Antibody substitutions against an ArnR1-like winged helix-turn-helix domain

The antibody Fv covers a patch of helix, loop and strand on an ArnR1-like winged helix-turn-helix domain-containing protein from the TACK group. This surface mixes positively charged side chains with aromatic and aliphatic ones. All structures and outcomes here come from predictions of the interface, and none has been tested experimentally.

Target: MVDAMERRTRYDIYSDILETILRKGVSGITRISYGANLPVDRAKRAVAFLAERCLVKEEEYGGTRGYRLTARGGEFLQALKTVKKYLDSGLEE

Starting Fv: VH: QVQLVQSGAEVRKPGASVTVSCKTSGYTSPHDRLVWVRQAPGQGLEWMGVINPLTGHSYFAQKFKGRVTLTRDTSTSTVFMELSSLRSDDTAIYYCARFIDPFGLEFGDEYDDFWGQGTLVTVSS VL: DIVMTQSPLSLPVTPGEAASISCRSSQSLLADEGKNYLDWYLQKPGQSPQLLIYLASNRATGVPHRFSGSGSGTEFTLKISRVEAEDVGVYYCMQDLSDDTFGQGTKVEIK

In silico complex, binder last:
């Protein structure tokens, strides 16, 4: 049995991060942490995973690190939204 | 180079809906965002939400969720903002804007924003 | 939401005088290795807003050097070293760390 609405899944967290970057453009960890409602440590680990998969790209401007959405990242976000539609109650064949 | 041209003034009664369009010209990128801001008479600026005009992804301020819909028509490079269930306190000038992206400067972005001319929406009985 | 508070709300000036506008945020805007997510806008009479300063201290394209921004964390200042007639209008600070919020505006006018 699951109290499923109490916590986000890992993929919900990835979706929230990617939407934050889509919404704000190139974003540093603190903007991502704020936008995805995550502690900084968790945001760093999640972003590192997404960067390792080339779903975001680290950019540096004037000594500041930011992350932008890649084409793969946009496709991944869309795929996550599609999966969520099928898992939400009320969607039917 | 980027220009944002909005549709003309609208008058509506309470309970109705209104749609404001924003046509963009100039280049767009996967990082482009179009922001909607409103300003009631004699008041300050209020952020409403944002849309990526290429992908259609949007995000709304909590105050406007359920009443605002942002859509786009890529063939005309136009974004539409629809506000429903209008109240008299929705009377305002509605702006579309493209805010500066400080991290996008390496990609040839200018250090400047672009705003539409504004659209007055009047809600009165 | 992050609350932005400006002072003064009205600022009459004589051309050639310096002017100073304060903006305070309810939370620190300092993030991402030293960036302050604070922008300044000017809305001239009858016009749309336009960007003056981004990331607290950087002038937008074409903004005259008489405009300067400073501050960090929760306290920020916009200065105009020598006010000109074309500088009249309402000045807004905006935070860009989260969902954007604006200060109440500071109306600068010639007395």
């Amino acid at each position: 049995m699951v109290d499923a609405m109490e916590r986000r899944t890992r993929y919900d967290i990835y979706s929230d991060i990617l939407e934050t970057i889509l919404r704000k453009g190139v974003s540093g960890i603190t903007r991502i942490s704020y936008g995805a409602n995550l502690p900084v440590d968790r945001a760093k680990r999640a972003v590192a995973f997404l960067a390792e998969r080339c779903l975001v790209k680290e950019e540096e401007y004037g000594g500041t690190r930011g992350y932008r959405l890649t084409a793969r990242g946009g496709e991944f976000l869309q795929a996550l939204k599609t999966v969520k539609k099928y898992l939400d109650s009320g969607l039917e064949e | 180079q980027v220009q944002l041209v909005q549709s003309g003034a609208e008058v509506r009664k309470p309970g109705a809906s209104v749609t404001v369009s924003c046509k963009t010209s100039g280049y767009t990128s996967p990082h482009d965002r179009l922001v909607w801001v409103r300003q009631a008479p004699g008041q300050g600026l209020e952020w409403m939400g944002v849309i990526n005009p290429l992908t259609g992804h949007s995000y709304f301020a909590q105050k406007f969720k359920g009443r605002v819909t942002l859509t786009r028509d890529t063939s005309t490079s136009t974004v539409f903002m629809e506000l429903s269930s209008l109240r008299s306190d929705d009377t305002a000038i509605y702006y579309c804007a493209r805010f500066i992206d400080p991290f996008g400067l390496e990609f040839g972005d200018e250090y400047d924003d672009f705003w539409g001319q504004g659209t007055l929406v009047t809600v009165s009985s | 939401d992050i609350v932005m508070t400006q002072s003064p709300l009205s600022l009459p000036v004589t051309p050639g005088e310096a002017a100073s506008i304060s903006c305070r945020s309810s939370q620190s805007l300092l993030a991402d290795e030293g960036k302050n997510y604070l922008d300044w806008y000017l809305q001239k009479p009858g016009q749309s807003p336009q960007l003056l300063i981004y990331l607290a201290s950087n002038r937008a394209t074409g903004v005259p050097h008489r405009f300067s921004g400073s501050g960090s964390g929760t306290e920020f200042t916009l200065k105009i070293s020598r006010v000109e007639a074309e500088d009249v209008g309402v000045y807004y600070c905006m935070q860009d760390l989260s969902d954007d919020t604006f200060g109440q505006g500071t109306k600068v006018e010639i007395k």

Antibody residues carry H: or L: for the heavy or light chain, target residues have no prefix, and numbering is sequential along each chain. Initially, CDR-L3 aspartates pair with R23, K24 and R31, CDR-L1 lies over T30, CDR-H2 meets L22 and R23, and CDR-H3 reaches V26 and Y61. Each step is compared with the incumbent, the best design so far.

Step 1. L:A31T/E33G, in CDR-L1, is disfavored by the calculation. The alanine packs on T30 and the glutamate on T64, but the variant cannot be placed with confidence, so its contacts are unknown. Branching at one position or added flexibility at the other might unsettle the loop.

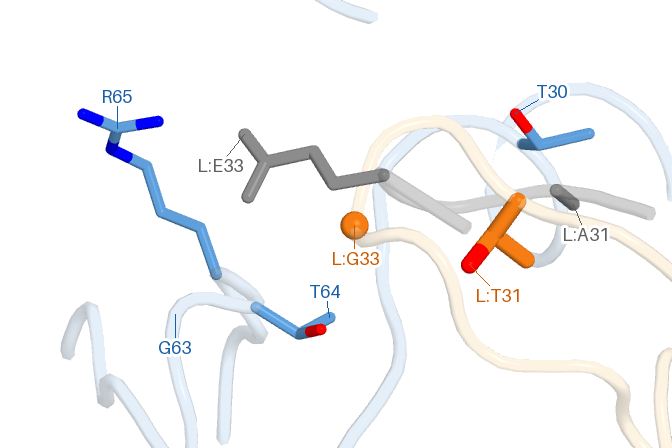
L:A31T/E33G laid onto the earlier pose near T30, T64 and R65, with old side chains gray, new ones orange and target residues blue. These views use one predicted model apiece and draw its polar contacts as dashes; the discussion ignores those that don't recur across predictions.

Step 2. L:Y37F, in CDR-L1, makes little difference to the calculation, and tyrosine stays. Both rings pack on R31, suggesting that the hydroxyl adds little.

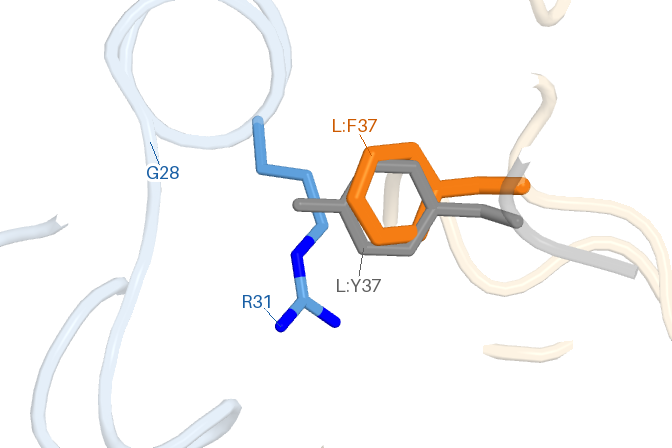
L:Y37F beside G28 and R31.

Step 3. L:A31L is strongly favored and becomes the incumbent. Alanine reaches only T30, whereas leucine packs on T30, R31 and Y34, probably filling nonpolar space along this helix. In CDR-L3, L:D96 gains a backbone hydrogen bond to K24. The gain comes despite losing the L:D32 hydrogen bond to the T30 backbone, L:I2 packing on Y34 and L:K35 packing on T64.

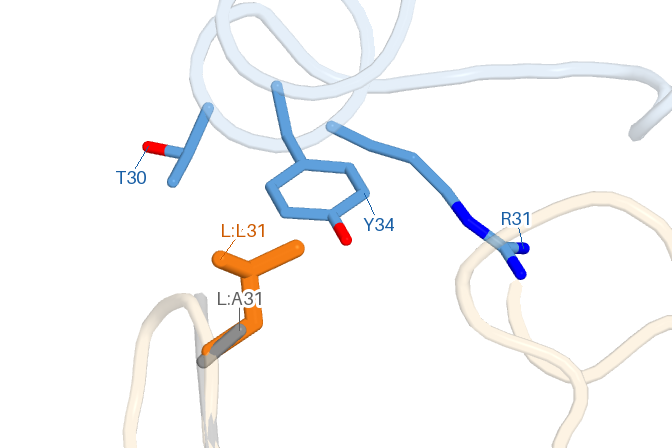
L:A31L with T30, R31 and Y34, the old binder laid onto the new pose.

Step 4. The calculation favors H:S58A/L105R, and both substitutions are carried forward. Position 58, in CDR-H2, only grazes L22 and K81 before and after, while position 105, in CDR-H3, has no stable contact in either model. H:R33 actually loses its packing and hydrogen bond with R23. The contacts do not explain the gain, and neither substitution can take the credit alone.

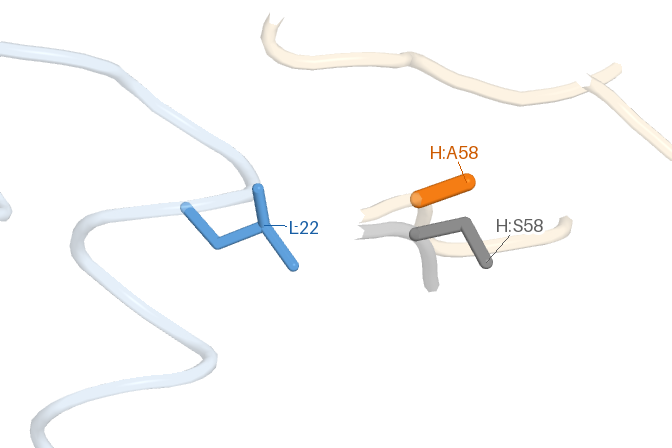
H:S58A near L22.

Step 5. L:D32L/E33T is heavily disfavored. In the incumbent, L:D32 just brushes T30, while L:E33 packs on it and forms a hydrogen bond. The new leucine finds no lasting partner, and the threonine makes both kinds of contact with E75 instead. The pose shifts, taking L:L31 off R31 and H:F103 off G66. Losing the anchor at T30 may be responsible.

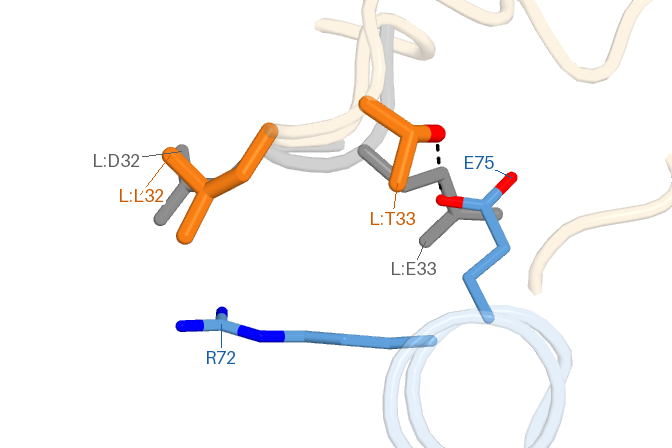
L:D32L/E33T with R72 and E75, the old binder laid onto the new pose.

Step 6. H:T55I, in CDR-H2, is favored, giving a new incumbent. Threonine packs only on A71, but isoleucine covers L69, T70 and A71. Exchanging a hydroxyl for a larger hydrocarbon group plausibly suits this largely nonpolar patch. H:F103 also gains G28, although H:R33 now sits close to the like charge of K24.

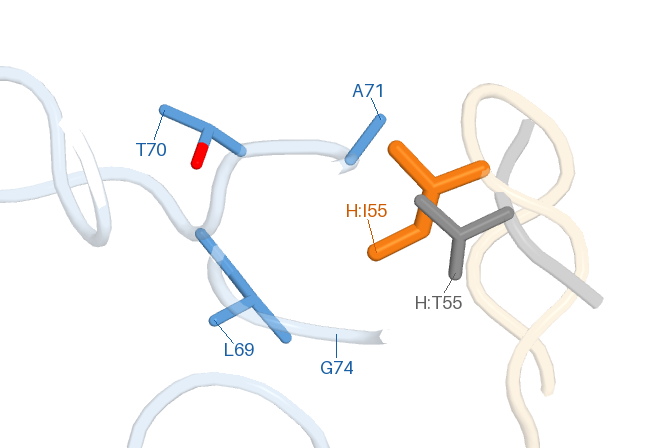
H:T55I with L69, T70, A71 and G74.

Step 7. The calculation disfavors H:R33Q/H57A. In CDR-H1, glutamine trades the arginine's packing on K24 for contact with G25 and a hydrogen bond to the L22 backbone. In CDR-H2, histidine spans L22, G74 and Q78, while alanine keeps only L22. Either loss of packing could outweigh the relief of charge repulsion.

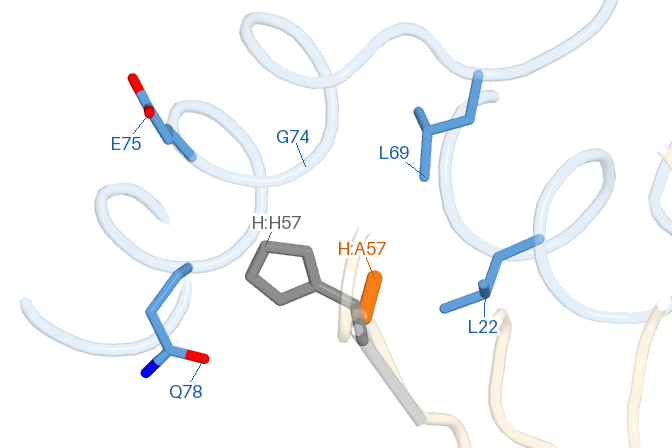
H:H57A with L22, G74 and Q78.

Step 8. H:R33N is disfavored. Like glutamine, asparagine hydrogen-bonds to the L22 backbone and gives up K24. H:H31 gains R68, but H:Y59 loses L22 and H:F103 loses S27. Arginine's long side chain seems to be worth more in packing than its charge costs.

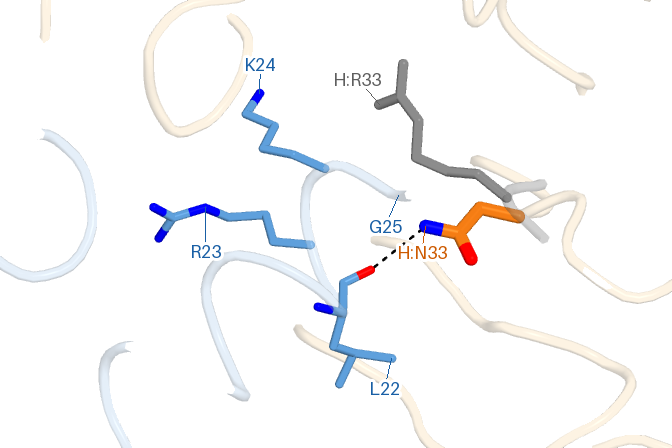
H:R33N with L22, R23, K24 and G25.

Step 9. H:F103H/L:S98V is strongly disfavored. The CDR-H3 phenylalanine lies between the V26–G28 loop and strand residues Y61 and T64–G66, whereas the more polar histidine merely skims R31 and T64. In CDR-L3, valine packs on R23 and Y34 but lacks the serine's backbone hydrogen bond to K24. Both changes remove contacts, so the blame cannot be divided.

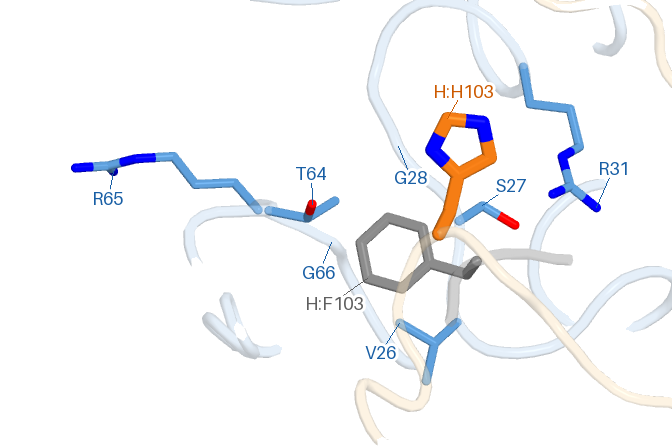
H:F103H with V26, S27, G28, R31 and T64.

Step 10. With H:F103L the calculation is about level, and phenylalanine stays. Leucine retains only V26, S27 and T64, while H:R33 gains a hydrogen bond to the K24 backbone. An aromatic ring appears optional if a nonpolar side chain covers the core of this site.

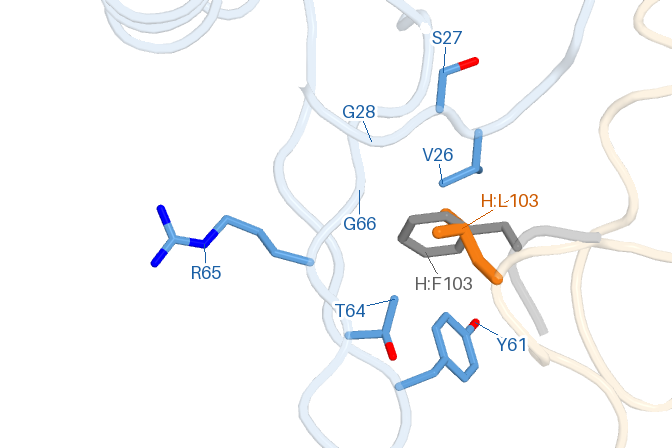
H:F103L with V26, S27, Y61 and T64.

Step 11. L:Q27G, in CDR-L1, is neither favored nor disfavored and is not kept. Glycine drops the glutamine's hydrogen bond to Y34, which apparently contributes little, perhaps because water can replace it.

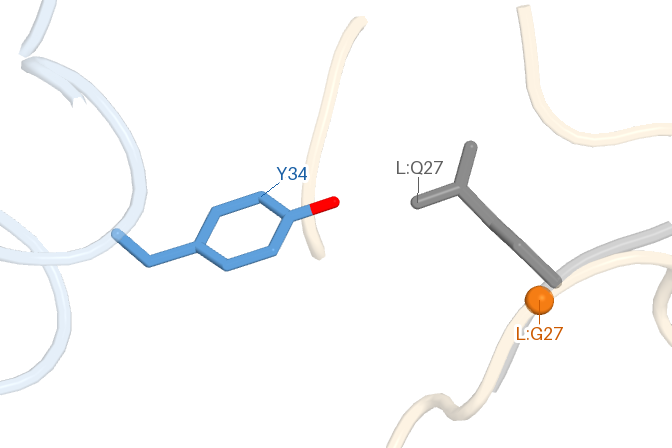
L:Q27G beside Y34.

Step 12. The calculation strongly disfavors H:V50A/F103Y. In CDR-H2, alanine loses the valine's packing on R23. Tyrosine keeps the V26–G28 loop but leaves the strand residues. The pose shifts: CDR-H2 gains contacts with L22 and E19, but H:I55 loses L69 and A71, and H:R33 loses K24. The gap at position 50, the added hydroxyl or both could drive this movement.

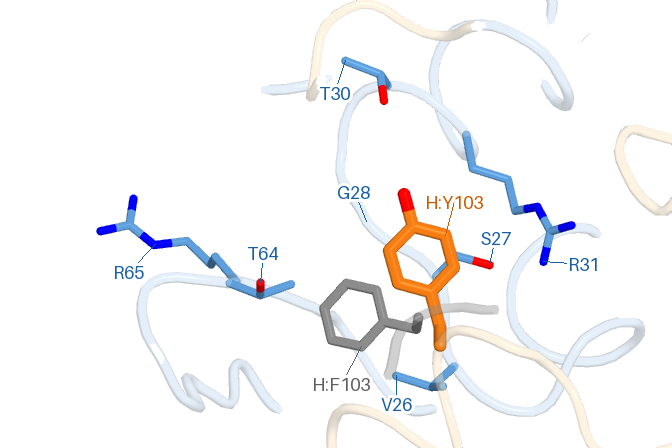
H:F103Y with V26, S27, G28, T64 and R65.

Step 13. H:R105E comes out roughly neutral, so arginine remains. In the current incumbent it packs on V26 and Y61, while glutamate makes no persistent contact. H:F103 loses G28, and H:R33 gains a hydrogen bond to the K24 backbone. Tolerance of a charge reversal suggests that position 105 matters little to the interface.

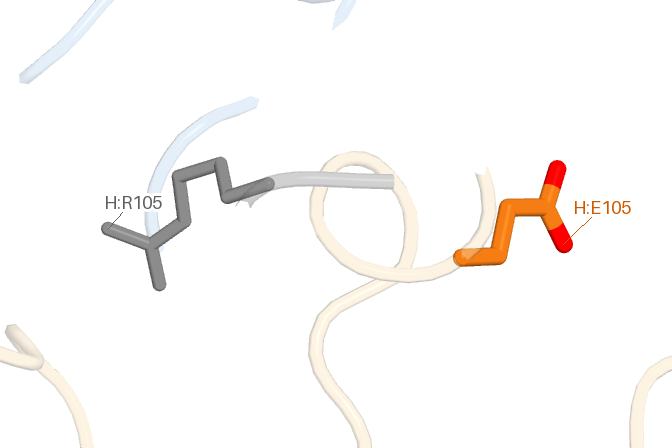
H:R105E, the old binder laid onto the new pose, with no target residue near enough to draw.

Step 14. L:L31F is disfavored by a wide margin. Phenylalanine keeps T30 and Y34 but loses the leucine's contact with R31, and L:E33 no longer packs on T30. Since alanine also trails leucine, the site seems to reward a particular size and shape, with a rigid ring fitting poorly.

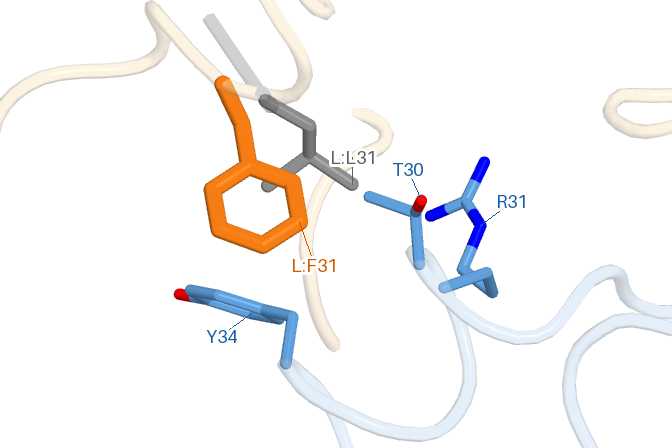
L:L31F with T30, R31 and Y34.

Step 15. H:V50Q/H57Q is strongly disfavored by the calculation. Position 50 swaps packing on R23 for a hydrogen bond to its backbone. Position 57 keeps L22 and hydrogen-bonds to Q78, but stops packing on G74 and Q78. The new bonds may not repay the lost packing and the cost of stripping water from two amides.

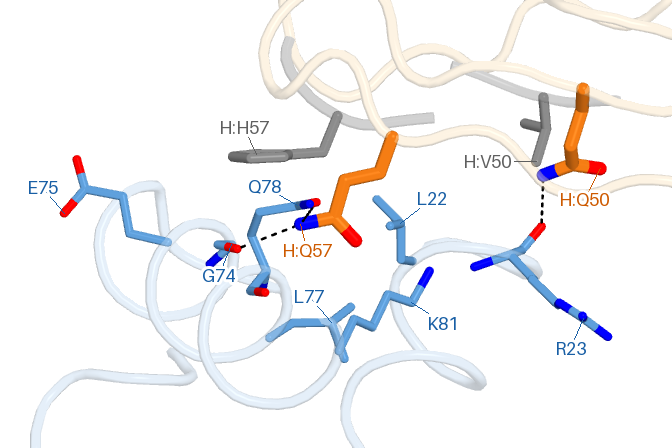
H:V50Q/H57Q with L22, R23, G74 and Q78.

Step 16. L:S98T/D100E, in CDR-L3, leaves the calculation essentially unchanged and is not adopted. Threonine preserves the backbone hydrogen bond to K24, and glutamate preserves the salt bridge to it, consistent with their conservative chemistry. L:D96 loses its salt bridge and backbone hydrogen bond to R31, while L:L97 picks up such a hydrogen bond. L:E33 also comes off T30.

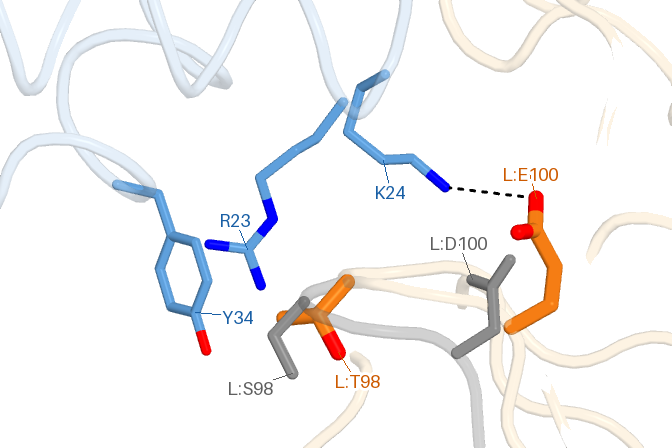
L:S98T/D100E with R23, K24 and Y34.

The best design is the incumbent from step 6, carrying L:A31L and H:S58A/T55I/L105R. The calculation strongly favors it over the start and models its interface with confidence.

Final Fv: VH: QVQLVQSGAEVRKPGASVTVSCKTSGYTSPHDRLVWVRQAPGQGLEWMGVINPLIGHAYFAQKFKGRVTLTRDTSTSTVFMELSSLRSDDTAIYYCARFIDPFGREFGDEYDDFWGQGTLVTVSS VL: DIVMTQSPLSLPVTPGEAASISCRSSQSLLLDEGKNYLDWYLQKPGQSPQLLIYLASNRATGVPHRFSGSGSGTEFTLKISRVEAEDVGVYYCMQDLSDDTFGQGTKVEIK

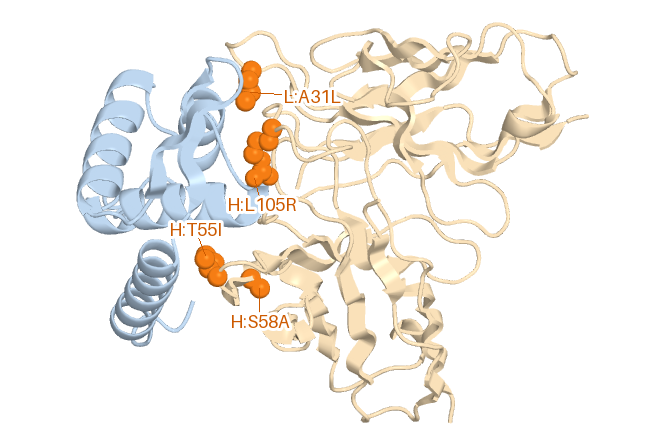
The final complex, with the target pale blue, the binder pale orange and side chains that differ from the start as orange spheres.

Against this target, the predictions favor well-fitted nonpolar side chains around a group of salt bridges. The clearest preferences are leucine at L:31, against T30, R31 and Y34, and isoleucine at H:55, against L69–A71. Phenylalanine or leucine serves at H:103, and arginine outperforms asparagine at H:33 despite the neighboring K24. The acidic L:D96, L:D99 and L:D100 complement R31, R23 and K24, although their charges are never removed to test them. H:V50, H:H57 and the L:D32/E33 pair look worth retaining, on the evidence of paired substitutions only, while L:27, H:105 and the L:Y37 hydroxyl offer latitude. The predictions argue against an aromatic ring at L:31, against giving up packing to gain a hydrogen bond, and, less certainly, against polar rings at H:103.